# Nanobody design against ribosomal protein bS6

The target is small ribosomal subunit protein bS6: MRKYEVMYIIRPNIDEESKKAVIERFNNVLTSNGAEITGTKDWGKRRLAYEINDFRDGFYQIVNVQSDAAAVQEFDRLAKISDDIIRHIVVKEEE

The starting nanobody, numbered sequentially along its chain: QVQLVESGGGLVQPGRSLRLSCAASGYTETIYWMAWYRQAPGKQRELVASIDYDGNTNYADSVKGRFTISRDNGKNTVYLQMNSLKPEDTAVYYCNVNDEGYWGQGTQVTVSS

A model of the two together, with the target as the first chain:
Amino acid sequence: MRKYEVMYIIRPNIDEESKKAVIERFNNVLTSNGAEITGTKDWGKRRLAYEINDFRDGFYQIVNVQSDAAAVQEFDRLAKISDDIIRHIVVKEEE
Amino acid sequence: QVQLVESGGGLVQPGRSLRLSCAASGYTETIYWMAWYRQAPGKQRELVASIDYDGNTNYADSVKGRFTISRDNGKNTVYLQMNSLKPEDTAVYYCNVNDEGYWGQGTQVTVSS
Repeated sequence: MRKYEVMYIIRPNIDEESKKAVIERFNNVLTSNGAEITGTKDWGKRRLAYEINDFRDGFYQIVNVQSDAAAVQEFDRLAKISDDIIRHIVVKEEE
Repeated sequence: QVQLVESGGGLVQPGRSLRLSCAASGYTETIYWMAWYRQAPGKQRELVASIDYDGNTNYADSVKGRFTISRDNGKNTVYLQMNSLKPEDTAVYYCNVNDEGYWGQGTQVTVSS
């Protein structure tokens, strides 16, 4: 088990209920694969430095987990094919 | 106070090299990725290179093979090694963190005979 921090950006043209569903879906991806969510941060809607797929804004979400690599690998896989996540990164925290 | 301070620009002849630095200070949050952008007179700002926390990089086609981005996570500092400079590289260079719409003053790079 290691500490990971996951940051992802949700497309800005999404209604509040659909955004909540995306956040819940991706939290469930982590927990269904054995992760313990130890914290979340909502950085809100922020202007992007440059357009990503014609978007100029995005909703930033941060999730801290304790897990094996499998949970974050599945998150990464699903985020890459999701139409709702425009960018993400997984960071291993130092021990 | 969050600050981005670019340095290392100058006037150089074509074919020469420059190394840019940018220090990000006042950040209490993780800096997941850092990037260099440039803006030439009369043009829009464009992405030059980016690097994430784990060291994965991406480059604009116009600079691939000539420029190298790197970062020092302990100092929240990003670097751009610019080799084989061309007049087309003339611009103000800006660093950026986390793809946010916050910018520093930039550093001027001029490549001219």

All structures and binding outcomes here are computed predictions, and none has been measured.

## W33V

The binder's Trp33, in CDR1, packs against the target's Met7, Ile9, Arg87 and Ile89. Is W33V predicted to gain or lose affinity?

Result: Likely neither, so the starting design remains the running best. Valine only grazes the target's Ala49 and Tyr60, but new contacts elsewhere, including binder Tyr53 on target Ile89, may compensate.

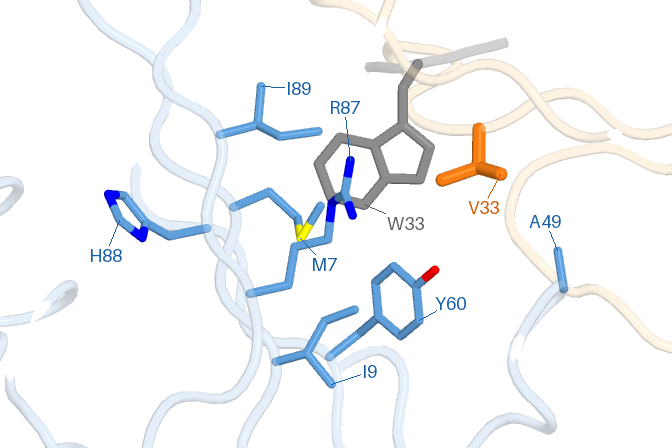
W33V near Met7, Arg87 and Ile89, with the old side chain gray, the new one orange and target residues blue. Only one of the repeated predictions is pictured each time, with dashes for its possible hydrogen bonds; some don't hold up in repeat predictions, and the text doesn't count them.

## G101A

In CDR3, Gly101 makes a backbone-to-backbone hydrogen bond with the target's Arg47. What is the verdict on G101A?

Result: Predicted to be beneficial, and it becomes the running best. Alanine keeps the bond and also packs against Arg47, so its methyl group probably adds contact without disturbing the backbone pairing.

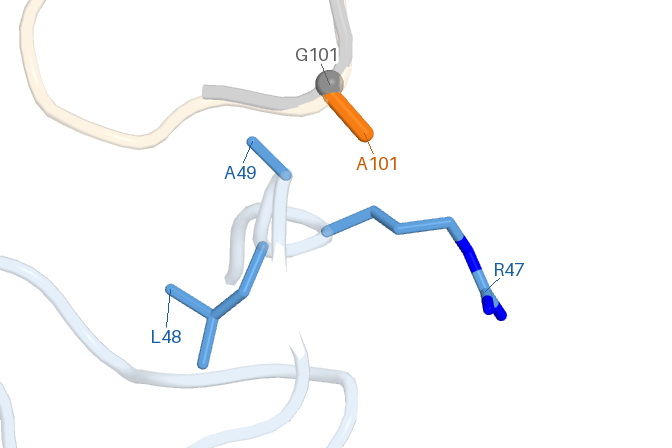
G101A beside the target's Arg47, Leu48 and Ala49.

## N98H

The backbone of CDR3's Asn98 hydrogen-bonds to the target's Tyr60. How does N98H change predicted binding?

Result: It sharply erodes predicted binding and is dropped. No reliable bound arrangement emerges. The bulkier ring may not fit, though a backbone contact alone cannot explain the loss.

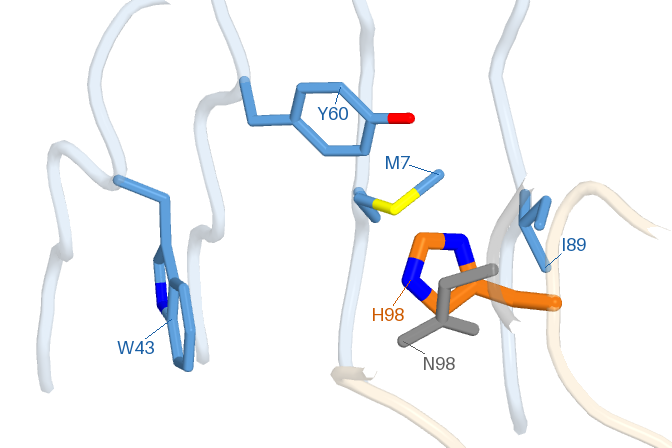
N98H with the target's Met7, Trp43 and Tyr60.

## D99I

Asp99, in CDR3, pairs backbones with the target's Ala49 and forms a salt bridge with its Arg87. Is D99I expected to gain or lose affinity?

Result: Predicted affinity holds, and Asp99 stays. Isoleucine preserves the backbone bond and packs on the target's Tyr50 and Arg87, which may offset the missing salt bridge.

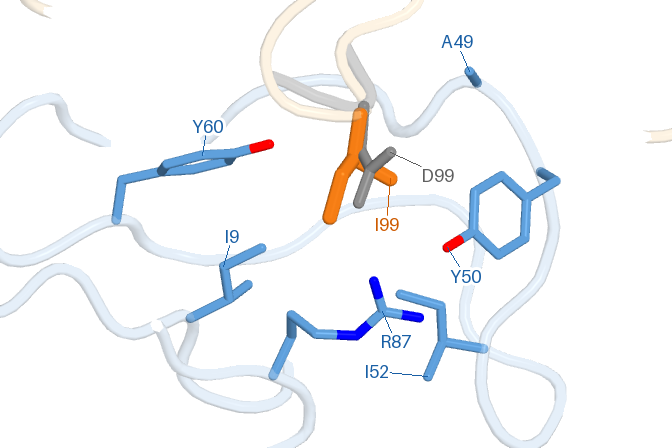
D99I with the target's Ala49, Tyr50 and Arg87.

## Y32P

CDR1's Tyr32 hydrogen-bonds to the target's Glu5 and packs against Glu5, Met7, Trp43, Ile89 and Val91. What is the verdict on Y32P?

Result: Strongly detrimental in the prediction, so it is discarded. The nanobody finds no convincing placement. Proline lacks both the aromatic ring and the hydroxyl, which probably anchor this loop.

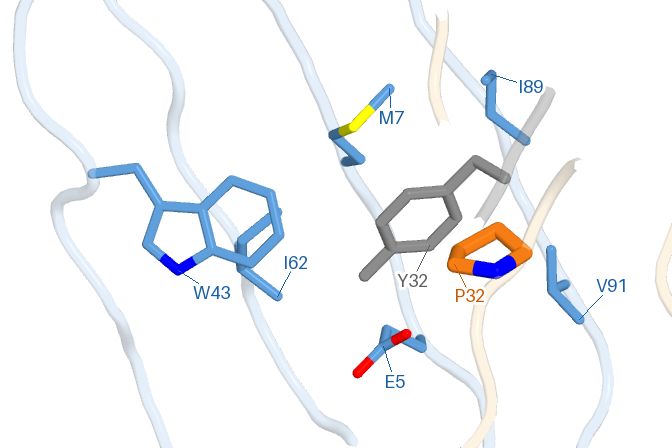
Y32P with the target's Glu5, Met7 and Trp43.

## W33I

In the running best, Trp33 touches the target's Met7, Ile9, Arg87, His88 and Ile89. What does W33I do to modelled binding?

Result: It greatly boosts predicted binding and joins G101A in the running best. Isoleucine packs only on Arg87, and the nanobody shifts. Binder Tyr32, Leu47 and Asn58 gain contacts with target Ile62, Ala49 and Tyr50, respectively, while the backbone bonds of binder Asn98 and Asp99 to target Tyr60 and Ala49 are lost. The benefit probably comes from this repositioning. Since valine gave no gain, shrinking the side chain is not enough.

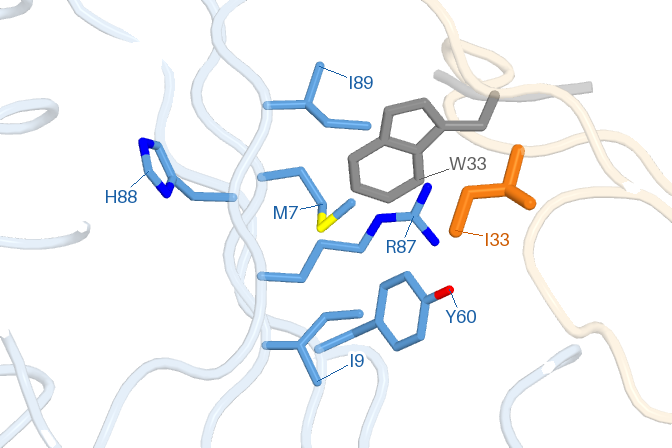
W33I with the target's Met7, Ile9, Arg87 and Ile89.

## I33L

The binder's Ile33 rests against the target's Arg87. Is I33L predicted to gain or lose affinity?

Result: A large loss is predicted, so isoleucine stays. Leucine touches the target's Ile89 instead, and the nanobody shifts again, losing the contacts that its Leu47 and Asn58 had gained. Leucine and isoleucine are isomers, so their branching probably influences how the binder sits.

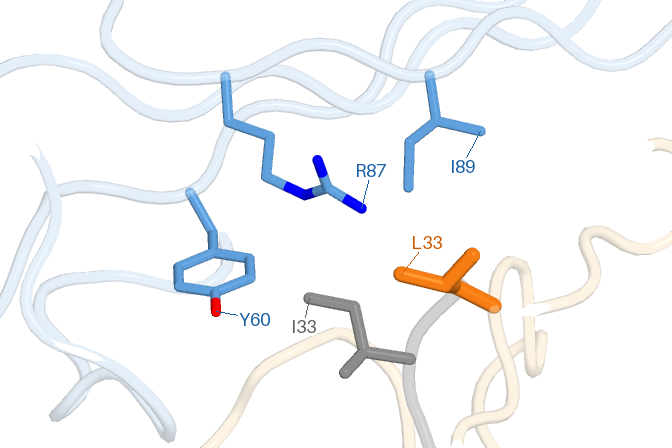
I33L with the target's Tyr60, Arg87 and Ile89.

## D52W

In CDR2, Asp52 forms a salt bridge with the target's Arg87 and packs on its Ile89. What is the verdict on D52W?

Result: Predicted to be beneficial, and it is carried forward with G101A and W33I. Tryptophan packs against the target's Met7, Ile9, Tyr50, Arg87 and Ile89 and hydrogen-bonds to Tyr50. Binder Asp54 takes over the salt bridge, while Ile33 loses touch with Arg87. The large ring probably helps by covering much of the hydrophobic patch that Trp33 once occupied.

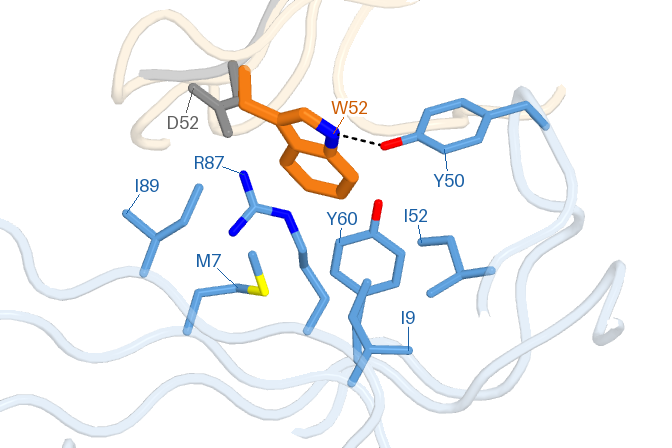
D52W with the target's Met7, Ile9, Tyr50, Arg87 and Ile89.

## D99V

Binder Asp99 now packs against the target's Arg46, Arg47, Leu48 and Tyr60, and hydrogen-bonds to Tyr60 and the Ala49 backbone. How does D99V affect computed binding?

Result: It severely weakens predicted binding and is set aside. Valine touches the target's Arg47, Leu48 and Ala49 but makes neither hydrogen bond. Isoleucine was tolerated before the nanobody shifted, which suggests that the need for aspartate's polar group depends on the present arrangement.

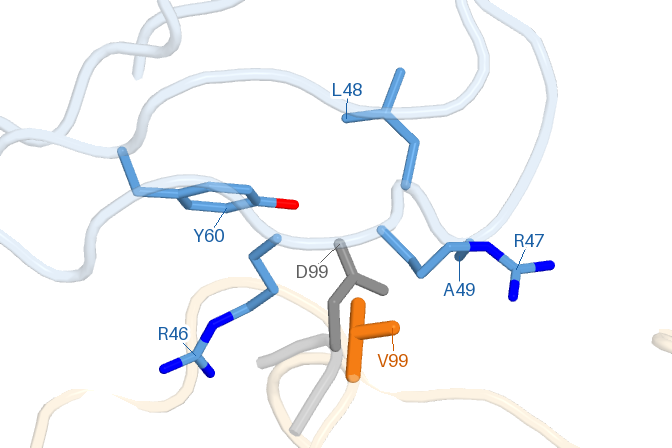
D99V with the target's Arg46 through Ala49 and Tyr60.

## E100W

CDR3's Glu100 forms a salt bridge with the target's Arg46. Is E100W expected to gain or lose affinity?

Result: A large loss is predicted, and Glu100 stays. Tryptophan hardly reaches Arg46, and binder Tyr32 and Trp52 lose packing on target Glu5 and Tyr50, respectively. The ring apparently offers little to replace the charge pair.

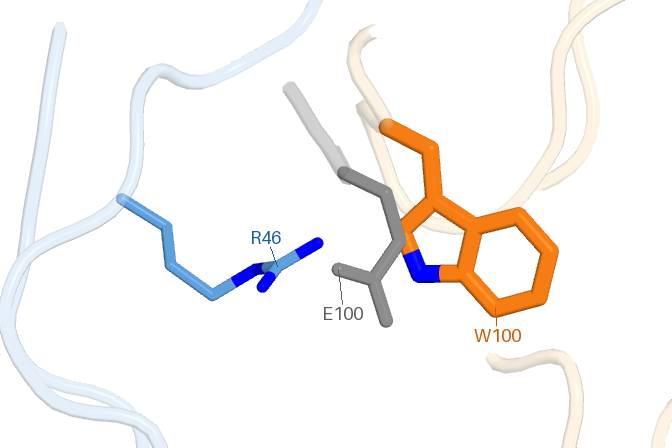
E100W beside the target's Arg46.

## Y32A

Binder Tyr32 still hydrogen-bonds to the target's Glu5 and now packs against Glu5, Met7, Trp43, Ile62 and Ile89. What is the verdict on Y32A?

Result: Predicted to be very detrimental, so it is not kept. The complex cannot be modelled with confidence. A methyl group presumably leaves the tyrosine's site largely empty and Glu5 without this partner.

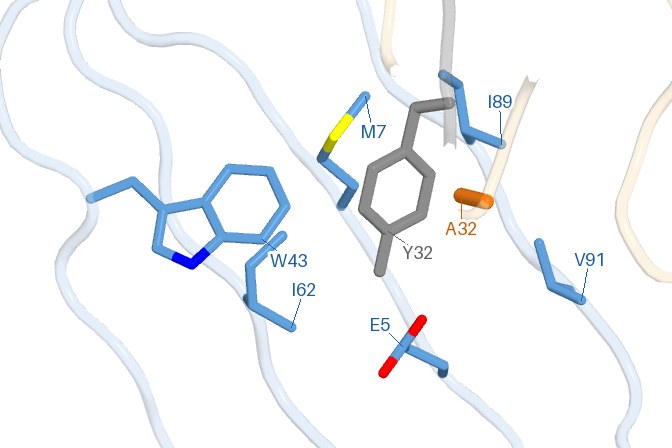
Y32A with the target's Glu5, Trp43 and Ile62.

## Y32L

The next swap puts leucine in place of the same tyrosine, between the target's Glu5 and its hydrophobic neighbors. How does Y32L change modelled binding?

Result: It greatly erodes predicted binding, and Tyr32 remains. Again no dependable placement appears. Leucine offers more nonpolar surface than alanine, but probably cannot replace a flat ring with a hydrogen-bonding tip.

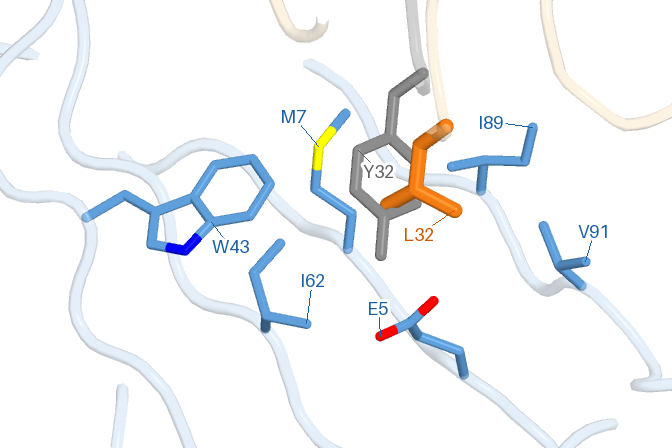
Y32L with the target's Glu5, Met7 and Ile89.

## N58P

Asn58, in CDR2, packs against the target's Tyr50. Is N58P predicted to gain or lose affinity?

Result: It is expected to lose a great deal, so it is dropped. Proline still touches Tyr50, but binder Trp52 loses its contacts with target Met7 and Tyr50, including the hydrogen bond. Proline's constrained backbone may distort CDR2 and displace the tryptophan.

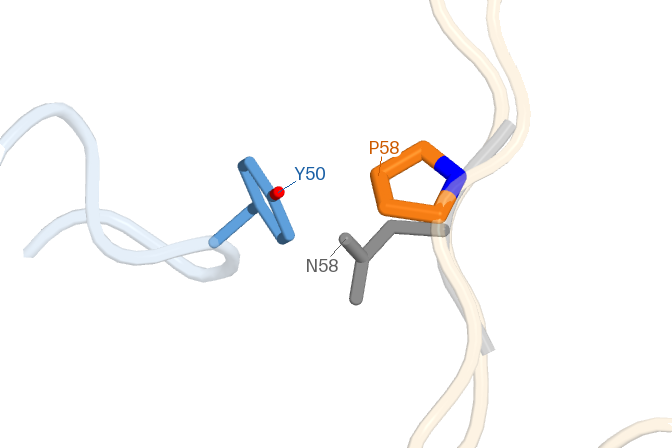
N58P beside the target's Tyr50.

## D99E

Binder Asp99 hydrogen-bonds to the target's Tyr60 and Ala49 backbone. What is the verdict on D99E, which lengthens the side chain but keeps its charge?

Result: Predicted to be detrimental, and aspartate stays. Glutamate packs on the target's Leu48 and Ala49 without either hydrogen bond, and binder Asp54 loses its salt bridge to target Arg87. In this arrangement, reach seems to matter as well as charge.

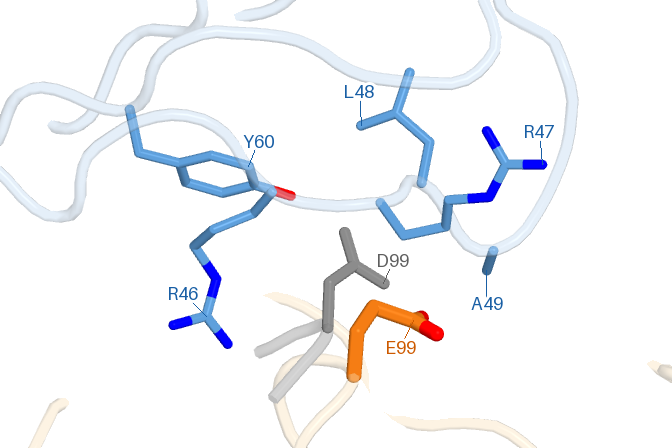
D99E with the target's Leu48, Ala49 and Tyr60.

## Y32I

This variant places isoleucine where binder Tyr32 meets the target's Glu5, Met7, Trp43, Ile62 and Ile89. What does Y32I do to computed binding?

Result: Predicted binding falls steeply, and the swap is discarded. No trustworthy complex emerges. Like proline, alanine and leucine, isoleucine lacks both ring and hydroxyl, so these variants cannot show which feature matters more.

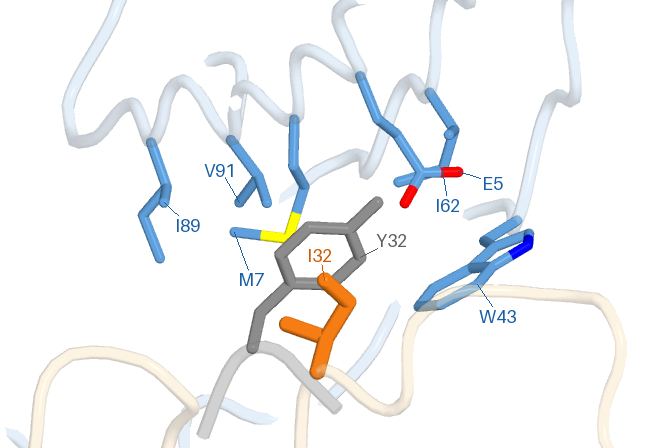
Y32I with the target's Glu5, Trp43 and Ile62.

## D54S

CDR2's Asp54 forms a salt bridge with the target's Arg87. Is D54S predicted to gain or lose affinity?

Result: A large loss is expected, so Asp54 stays. The model finds no secure placement for this variant. Neutral serine cannot form the salt bridge, which may be especially important now that binder position 52 is uncharged.

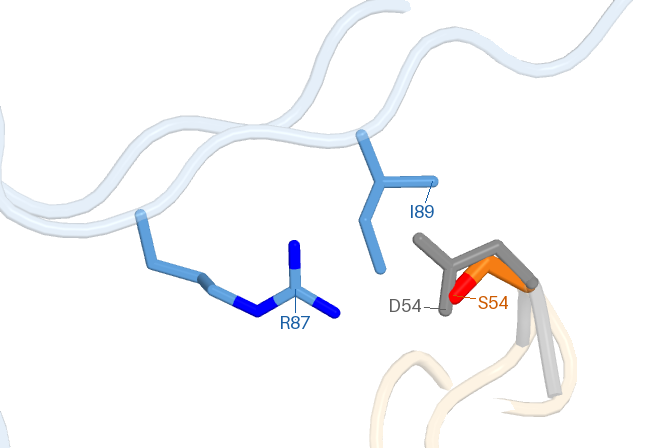
D54S, laid onto the earlier design's pose, near the target's Arg87 and Ile89.

## E29D

In CDR1, Glu29 packs against the target's Lys41 and Trp43 and forms a salt bridge with Lys41. What is the verdict on E29D?

Result: Predicted to be neutral, leaving the running best unchanged. Aspartate keeps the salt bridge and the Trp43 contact, so either acid appears to reach far enough.

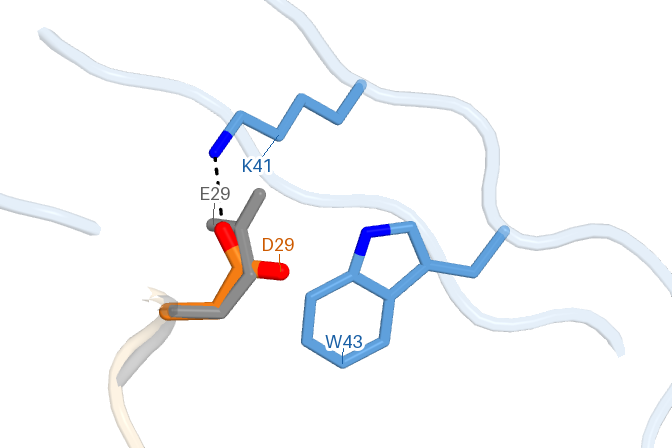
E29D with the target's Lys41 and Trp43.

## The final design

The best design overall carries W33I/D52W/G101A. It is predicted to bind far better than the starting nanobody, with a confidently modelled interface.

Its sequence is: QVQLVESGGGLVQPGRSLRLSCAASGYTETIYIMAWYRQAPGKQRELVASIWYDGNTNYADSVKGRFTISRDNGKNTVYLQMNSLKPEDTAVYYCNVNDEAYWGQGTQVTVSS

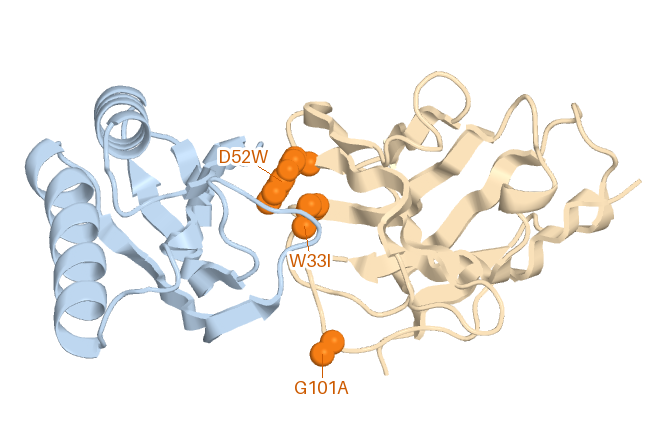
The final complex, with the target pale blue, the binder pale orange and the side chains that differ from the start as orange spheres.

## What bS6 wants from a binder

The predictions favor aromatic side chains over the target's hydrophobic strand surface. Binder Tyr32 covers Met7, Trp43, Ile62 and Ile89 while hydrogen-bonding to Glu5. Binder Trp52 spans Met7, Ile9 and Ile89 and reaches Tyr50.

Around this core, they favor acids facing the target's basic residues: Asp54 opposite Arg87, Glu100 opposite Arg46, and either glutamate or aspartate at position 29 opposite Lys41. In the final arrangement, binder position 99 does best with aspartate, which bonds to the target's Tyr60 and Ala49 backbone.

Isoleucine at binder position 33 and alanine at 101 are also favored, although neither is a main contact in the final complex. Isoleucine probably acts through how the nanobody sits.

The predictions argue against aliphatic residues at 32, leucine at 33, proline at 58, valine or glutamate at 99, and the uncharged replacements tried at 54 and 100. Histidine at 98 is also disfavored, though it was tried only before the nanobody shifted.